Interviewer: The target is the UPF0122 protein DV520_01540 from Eubacteriales: MKNQAYRMAMLYDFYGDLLTPRQKEFYDLYYNDDLSLAEIAENYDITRQGVRDIIVRAEKTLEDIEEKTGLIQRYHRTRATTAALRSLCSQLQALNQARFMDRELDDLGRQLSDAIDDLERE

The starting minibinder is: MSREGRQRSPLFRLLKREGMDVYEPFAAEFAAVARRLASGELTEDEADEQQNAVLWRFLDAFAESQRQ

Backbone model:
């Protein structure tokens, strides 16, 4: 239950602009501001079921986007890979500094670091 | 033209520059749906239908742009 709520908030953080204004508003109140369905219904003078229907529709839309695209999963995977590459690059540079002091290896390390920066910049 | 003063949205972080170029014309369509809803031209159900139609057209265009 808590894991589902965190997942749904994360989907909204990335895809929220693809929802209708009312879907965004109710979803945000429910998942990010922790209002109950009853509290939202009271504030907007509509039924609890009406609020639930809007939120359920928003949930399905957000899940469908990620199911179709996998973009959030790709984003996290790319960031993890880039972080690993930076760590390896730093280790190579440190090793060269500690043992070889080779100018060609130093230059290659800098080029590698620049390439990693380019990969993240897009 | 430049990155000066521009904040990158969470959606931009997913789509990157290439994906944002695909998204940009659809962003205008999403905004048009929101305006029609706010003006009373559309009911909530009608706005949901139009929003969903724009969304899936965008997602199809994005998927096509990712093919080599």
């Amino acid at each position: 239950m808590k894991n589902q709520a965190y997942r749904m908030a994360m989907l909204y953080d990335f895809y929220g602009d693809l929802l209708t204004p009312r879907q965004k508003e109710f979803y945000d109140l429910y998942y990010n501001d922790d209002l109950s369905l009853a509290e939202i219904a009271e504030n907007y003078d509509i039924t609890r079921q009406g609020v639930r229907d809007i939120i359920v529709r928003a949930e399905k839309t957000l899940e469908d986007i990620e199911e179709k695209t996998g973009l959030i999963q790709r984003y996290h995977r790319t960031r993890a890979t880039t972080a690993a590459l930076r760590s390896l690059c730093s280790q190579l540079q440190a090793l060269n500094q500690a043992r070889f002091m080779d100018r060609e290896l130093d230059d290659l390390g800098r080029q590698l670091s620049d390439a990693i920066d380019d990969l993240e910049r897009e | 033209m430049s990155r000066e003063g521009r904040q990158r949205s969470p959606l931009f972080r997913l789509l990157k520059r290439e994906g944002m170029d695909v998204y940009e014309p659809f962003a205008a369509e999403f905004a048009a749906v929101a305006r029609r809803l706010a003006s009373g031209e559309l009911t909530e159900d009608e706005a949901d239908e139009q929003q969903n139609a724009v969304l899936w057209r965008f997602l199809d265009a994005f998927a096509e742009s990712q093919r080599q």

Where do they meet?

Designer: Binder helices 2 and 3 cover a hydrophobic patch including target Phe14, Leu18, Ile65 and Leu71, with salt bridges to target Arg22 and Lys68. All structures and binding outcomes here are computed predictions, not measurements.

Interviewer: What happens with Arg35 to Ala and Asp48 to Glu in the binder?

Designer: Arg35 has no steady contact, while Asp48, in helix 3, grazes target Thr20, Gln23 and Arg57. Predicted affinity rises, making this the working design. Glu48 rests against target Thr20 and forms a salt bridge with Arg57, which plausibly helps, though neither substitution is isolated.

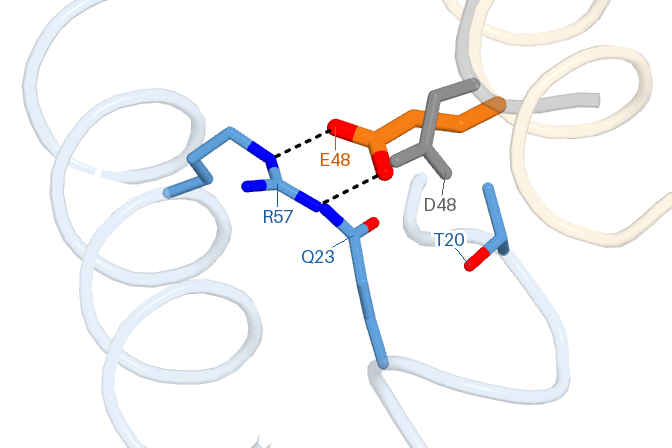
Asp48 to Glu, with the old side chain gray, the new orange, and target Thr20, Gln23 and Arg57 blue. Throughout, dashed lines are the polar contacts of just the one model drawn; the discussion ignores those that don't recur across predictions.

Interviewer: And Arg13 to Met with Glu48 to Phe?

Designer: Arg13 brushes target Phe14 and Tyr75; Glu48 holds that bridge. The predicted loss is large. Met13 makes no lasting contact, and Phe48 meets target Gln23 and Arg57 but cannot pair charges, the likely cost.

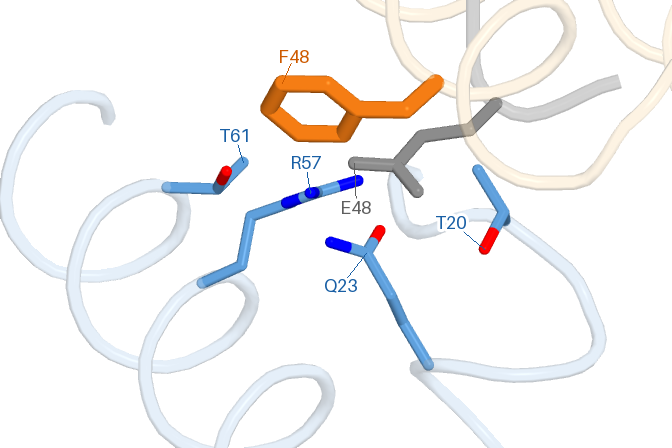
Glu48 to Phe, beside target Thr20, Gln23 and Arg57.

Interviewer: Leu14 to Arg and Gly19 to Leu, in helix 2?

Designer: Leu14 nestles among target Phe14, Tyr15, Leu71, Ile72 and Tyr75; Gly19 has no steady partner. This variant is predicted to bind better and is carried forward. The binder shifts: Leu19 now covers target Tyr15 and Leu71, Arg14 hydrogen-bonds to the backbone of target Leu119, and binder Arg3 and Arg6 pair with target Asp13. The benefit may come from the whole rearrangement.

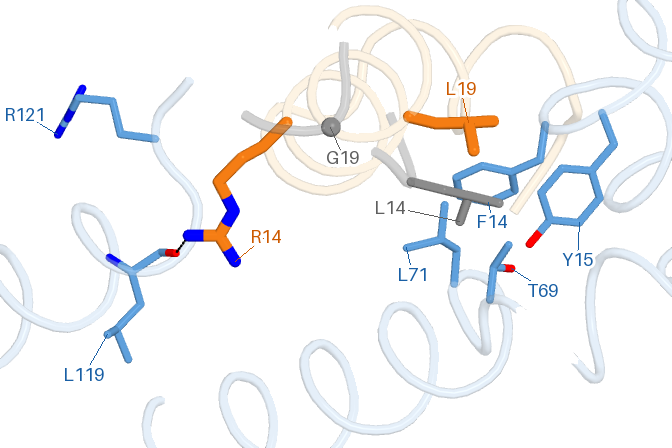
Leu14 to Arg and Gly19 to Leu, old binder overlaid on the new pose, with target Tyr15, Leu71 and Leu119.

Interviewer: What about Arg14 to Val with Ala34 to Glu?

Designer: Arg14 has that backbone bond, and Ala34 skims target Pro21. Predicted affinity falls. Glu34 leans on that proline, but Val14 only grazes target Glu122. Its side chain cannot hydrogen-bond, which may explain the loss.

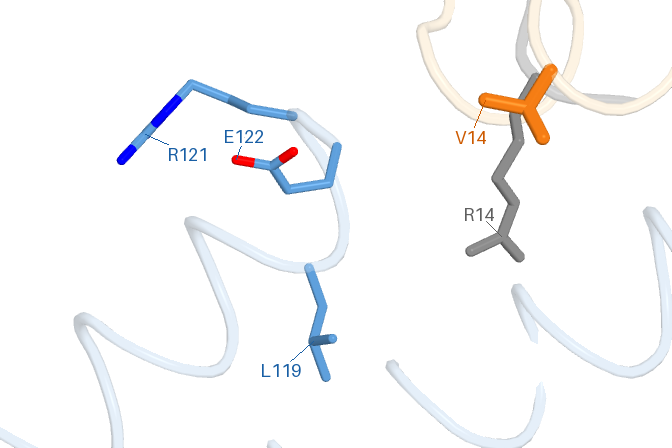
Arg14 to Val, near target Leu119, Arg121 and Glu122.

Interviewer: Gln7 to Trp and Trp56 to Arg?

Designer: Gln7, in helix 1, hydrogen-bonds to target Asp13, and Trp56 lies against target Asp64. Predicted binding is about the same, so the working design stays. Trp7 keeps the bond, while Arg56 gives up an apparently dispensable contact.

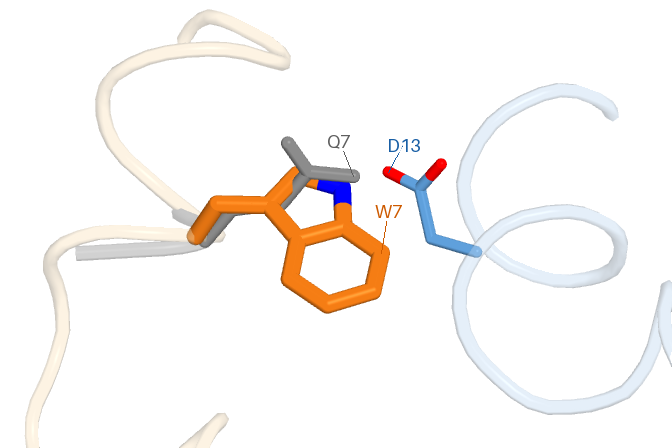
Gln7 to Trp, beside target Asp13.

Interviewer: Lys16 to Arg with Asp45 to Asn?

Designer: Lys16 bonds to the target backbone at Asp13 and Phe14; Asp45 pairs with target Arg57. The prediction hardly moves. Arg16 keeps the Phe14 bond and bridges to target Asp17, perhaps offsetting the bridge that Asn45 lacks.

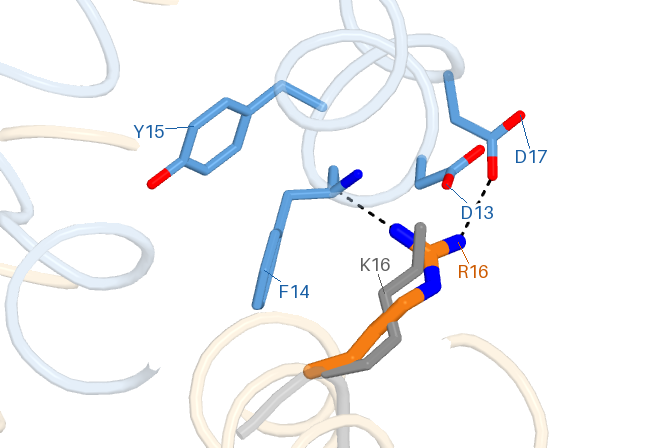
Lys16 to Arg, with target Asp13, Phe14 and Asp17.

Interviewer: How do Gln51 to Asn and Phe62 to Met fare?

Designer: In helix 3, Gln51 bonds to the backbone of target Leu18 and Leu19, and Phe62 covers target Thr69 and Leu71. There is a predicted gain, and both substitutions join the working design. Asn51 retains the Leu18 bond, Met62 keeps the same partners, and binder Gln66 now bonds to the backbone of target Thr69. Smaller side chains may fit better, but the contacts don't settle why.

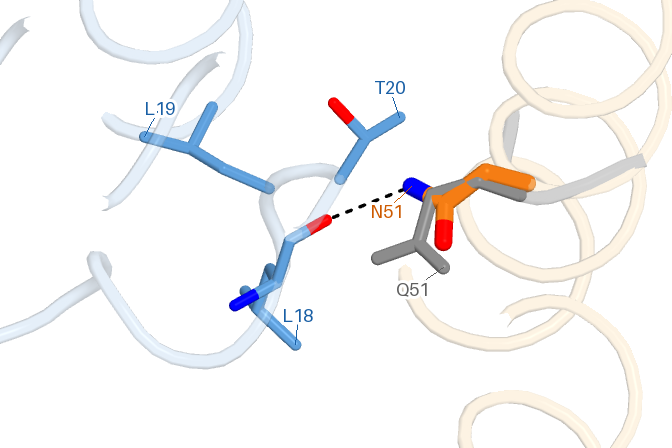
Gln51 to Asn, beside target Leu18, Leu19 and Thr20.

Interviewer: Phe30 to Met and Glu48 to Arg?

Designer: Phe30 touches target Leu18, while Glu48 engages target Gln23 and Arg57. The predicted effect is negative. Met30 loses contact, Arg48 puts a positive charge beside target Arg57, and binder Asn51 loses its bond. Repulsion and lost packing could both contribute.

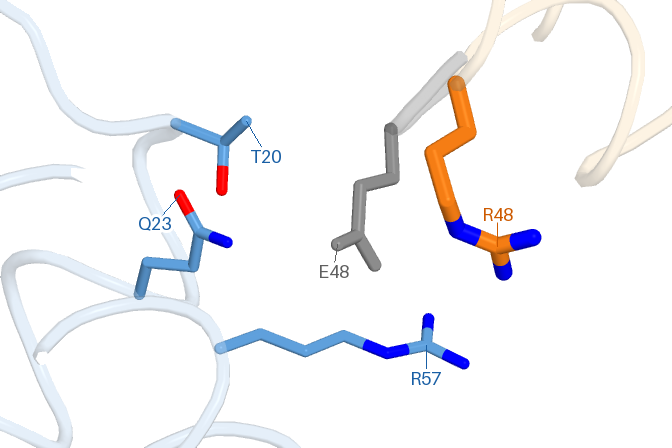
Glu48 to Arg, near target Thr20, Gln23 and Arg57.

Interviewer: Leu11 to Met with Glu18 to Pro?

Designer: Leu11 sits against target Tyr75, Thr78 and Arg79 and shares a backbone bond with target Glu120; Glu18 pairs with target Arg74. The variant is predicted to bind more weakly. Met11 keeps only the tyrosine and threonine contacts, and Pro18 removes the bridge and may distort helix 2.

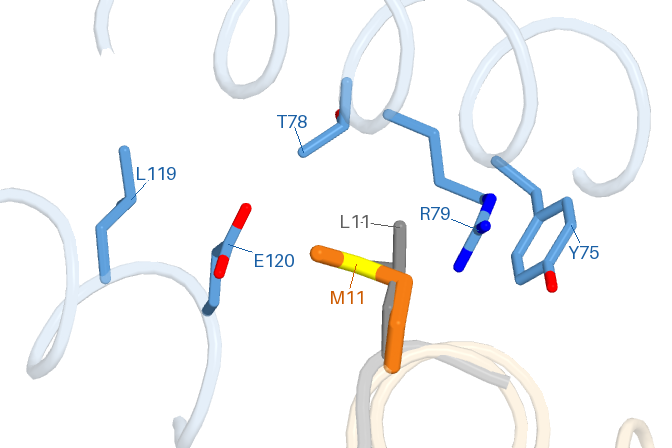
Leu11 to Met, with target Tyr75, Thr78, Arg79 and Glu120.

Interviewer: And Glu48 to Trp with Asn51 to Tyr?

Designer: Glu48 engages target Gln23 and Arg57; Asn51 meets target Leu18 and Thr20. Predicted affinity falls. Trp48 touches the arginine without a salt bridge, and Tyr51 adds target Thr61, but binder Phe30 and Leu55 leave target Leu18. The bulky rings may disturb nearby packing.

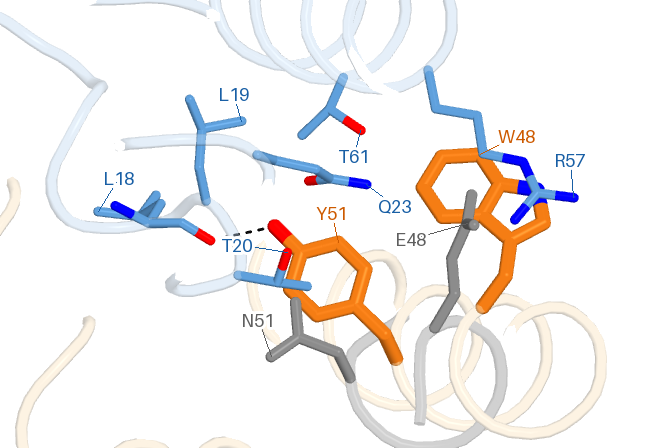
Asn51 to Tyr and Glu48 to Trp, with target Leu18, Thr20, Arg57 and Thr61.

Interviewer: What of the binder's Leu19 to Arg and Glu48 to Gln?

Designer: Leu19 covers target Tyr15 and Leu71, and Glu48 has its bridge. This pair is predicted to bind worse. Arg19 keeps those partners and adds others, including target Asp17, while neutral Gln48 loses target Arg57. Either the missing bridge or a charge on the hydrophobic patch could be responsible.

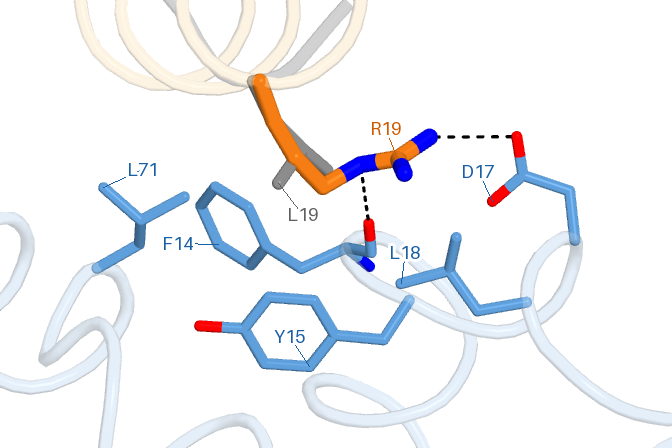
Binder Leu19 to Arg, among target Tyr15, Asp17, Leu18 and Leu71.

Interviewer: Gln7 to Arg and Val54 to Leu?

Designer: Gln7 bonds to target Asp13; Val54 has no steady contact. Predicted affinity holds level. Leu54 stays unengaged, and Arg7 bridges to that aspartate, perhaps redundantly, since binder Arg3 and Arg6 already do.

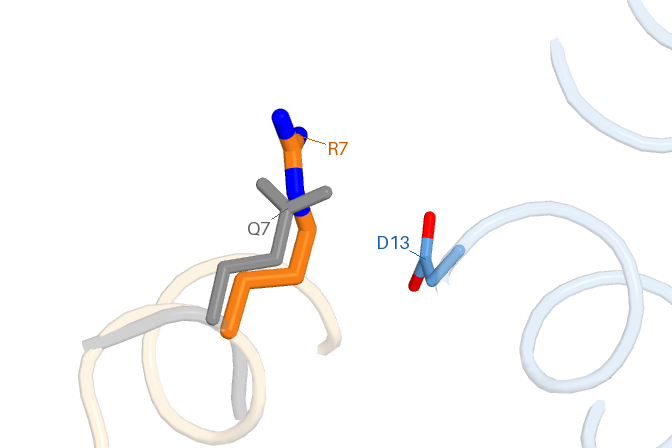
Gln7 to Arg, beside target Asp13.

Interviewer: Arg14 to Leu with Leu19 to Gly?

Designer: Binder Arg14 bonds to target Leu119, and binder Leu19 covers target Tyr15 and Leu71. Reverting them brings a large predicted loss. The pose shifts: Leu14 reaches target Leu71, Gly19 holds nothing, and binder Arg6 leaves target Met10, Asp13 and Tyr75. The original pair's replacements, Arg14 and Leu19, thus appear to help seat helix 1 too.

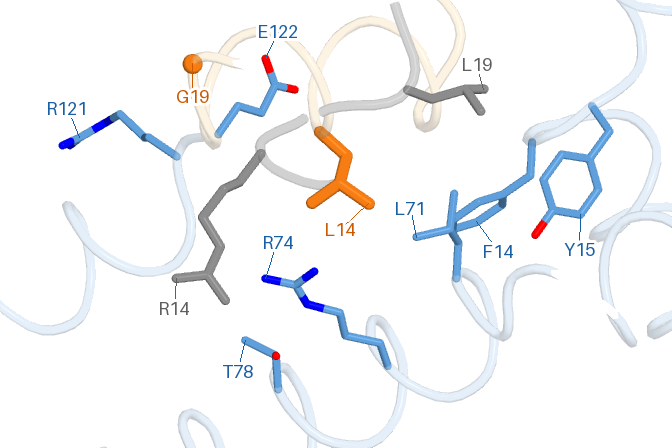
Arg14 to Leu and Leu19 to Gly, with target Phe14, Tyr15 and Leu71.

Interviewer: Arg3 to Lys and Gln7 to Phe?

Designer: Both old residues engage target Asp13, and Arg3 also touches target Asn32. The predicted effect is neutral. Lys3 switches its bridge to target Asp28 and Phe7 scarcely reaches target Asp13, suggesting that these positions are adaptable.

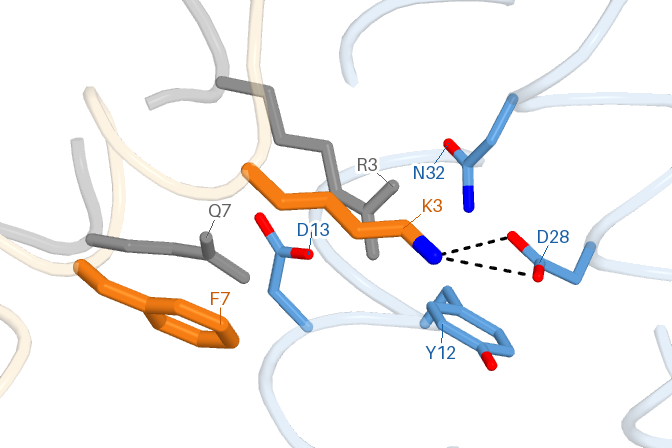
Arg3 to Lys and Gln7 to Phe, near target Asp13, Asp28 and Asn32.

Interviewer: Met1 to Leu with Phe58 to Met?

Designer: Met1 brushes target Tyr6, Tyr75 and Arg79; Phe58 rests on target Leu18. Predicted binding is essentially unchanged. Leu1 settles against that arginine, and Met58 preserves the leucine contact, which apparently needs no ring.

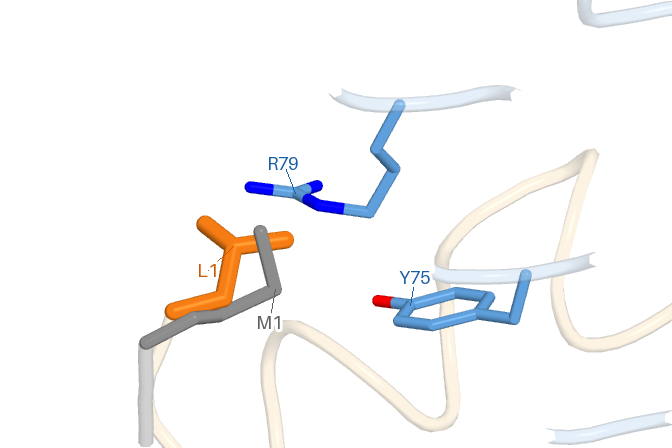
Met1 to Leu, beside target Tyr75 and Arg79.

Interviewer: Arg13 to Ala and Glu48 to Asp?

Designer: Arg13 lacks a steady partner, while Glu48 engages target Gln23 and Arg57. The variant is predicted to bind about equally well, so it is not carried forward. Ala13 stays unengaged and Asp48 keeps both interactions, suggesting that charge matters more than length here.

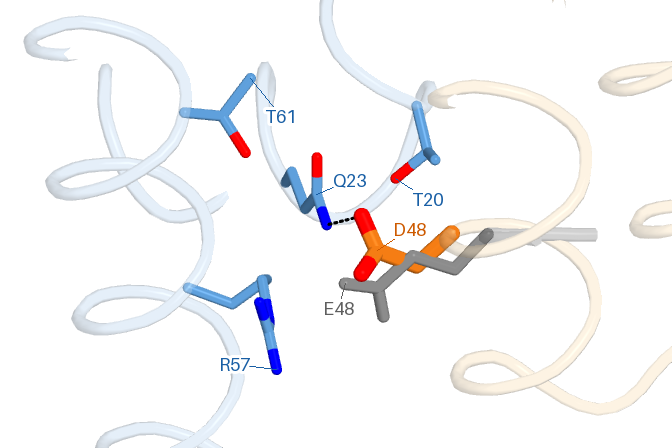
Glu48 to Asp, with target Thr20, Gln23 and Arg57.

Interviewer: And Glu48 to Asp with Asn51 to Gln?

Designer: Glu48 has those same partners, and Asn51 meets target Leu18 and Thr20. The result is a predicted loss. Asp48 keeps its bridge but loses target Gln23; Gln51 keeps its contacts, yet binder Phe30 leaves target Leu18. Since Asp48 is tolerated in the previous variant, the longer Gln51 is the likelier cause.

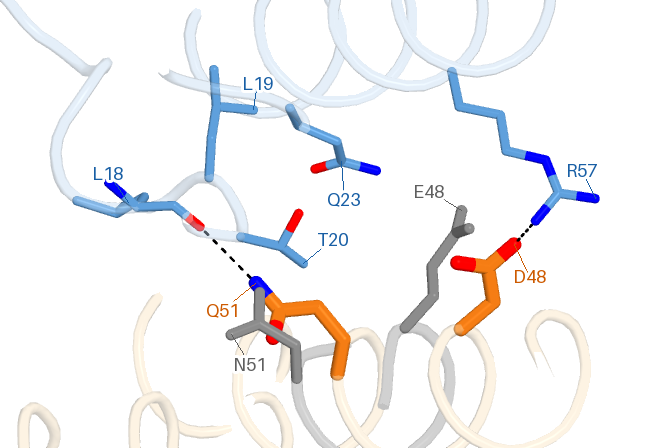
Glu48 to Asp and Asn51 to Gln, with target Leu18, Thr20, Gln23 and Arg57.

Interviewer: Which design is best overall?

Designer: The working design, carrying Arg14, Leu19, Ala35, Glu48, Asn51 and Met62, is predicted to bind far more tightly than the start: MSREGRQRSPLFRRLKRELMDVYEPFAAEFAAVAARLASGELTEDEAEEQNNAVLWRFLDAMAESQRQ

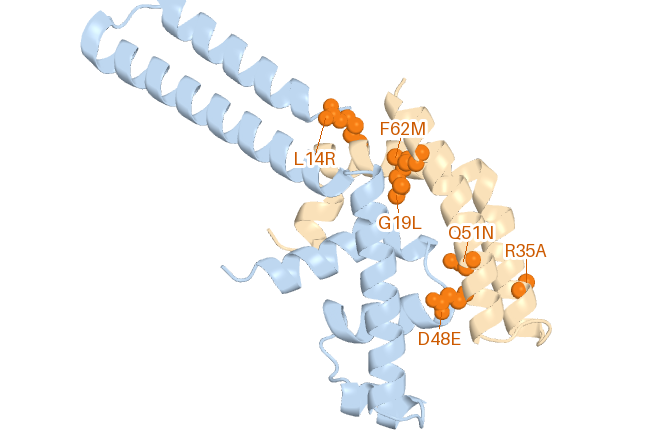
The final complex, target pale blue and binder pale orange, with side chains that differ from the start as orange spheres.

Interviewer: So what does this target want from a binder?

Designer: The predictions favor binder Arg14 and Leu19 together, one bonding to the target backbone and the other covering target Tyr15 and Leu71, in a pose that brings binder Arg6 to target Asp13. They also favor an acid at 48 facing target Arg57, a compact amide at 51 beside the backbone of target Leu18, and hydrophobic packing on that leucine, notably from binder Phe30. Binder positions 3, 7 and 58 look tolerant.

They disfavor neutral or positive residues at 48, larger ones at 51, valine at 14, and Met11 with Pro18. Because the substitutions come in pairs, each single-position preference remains an inference.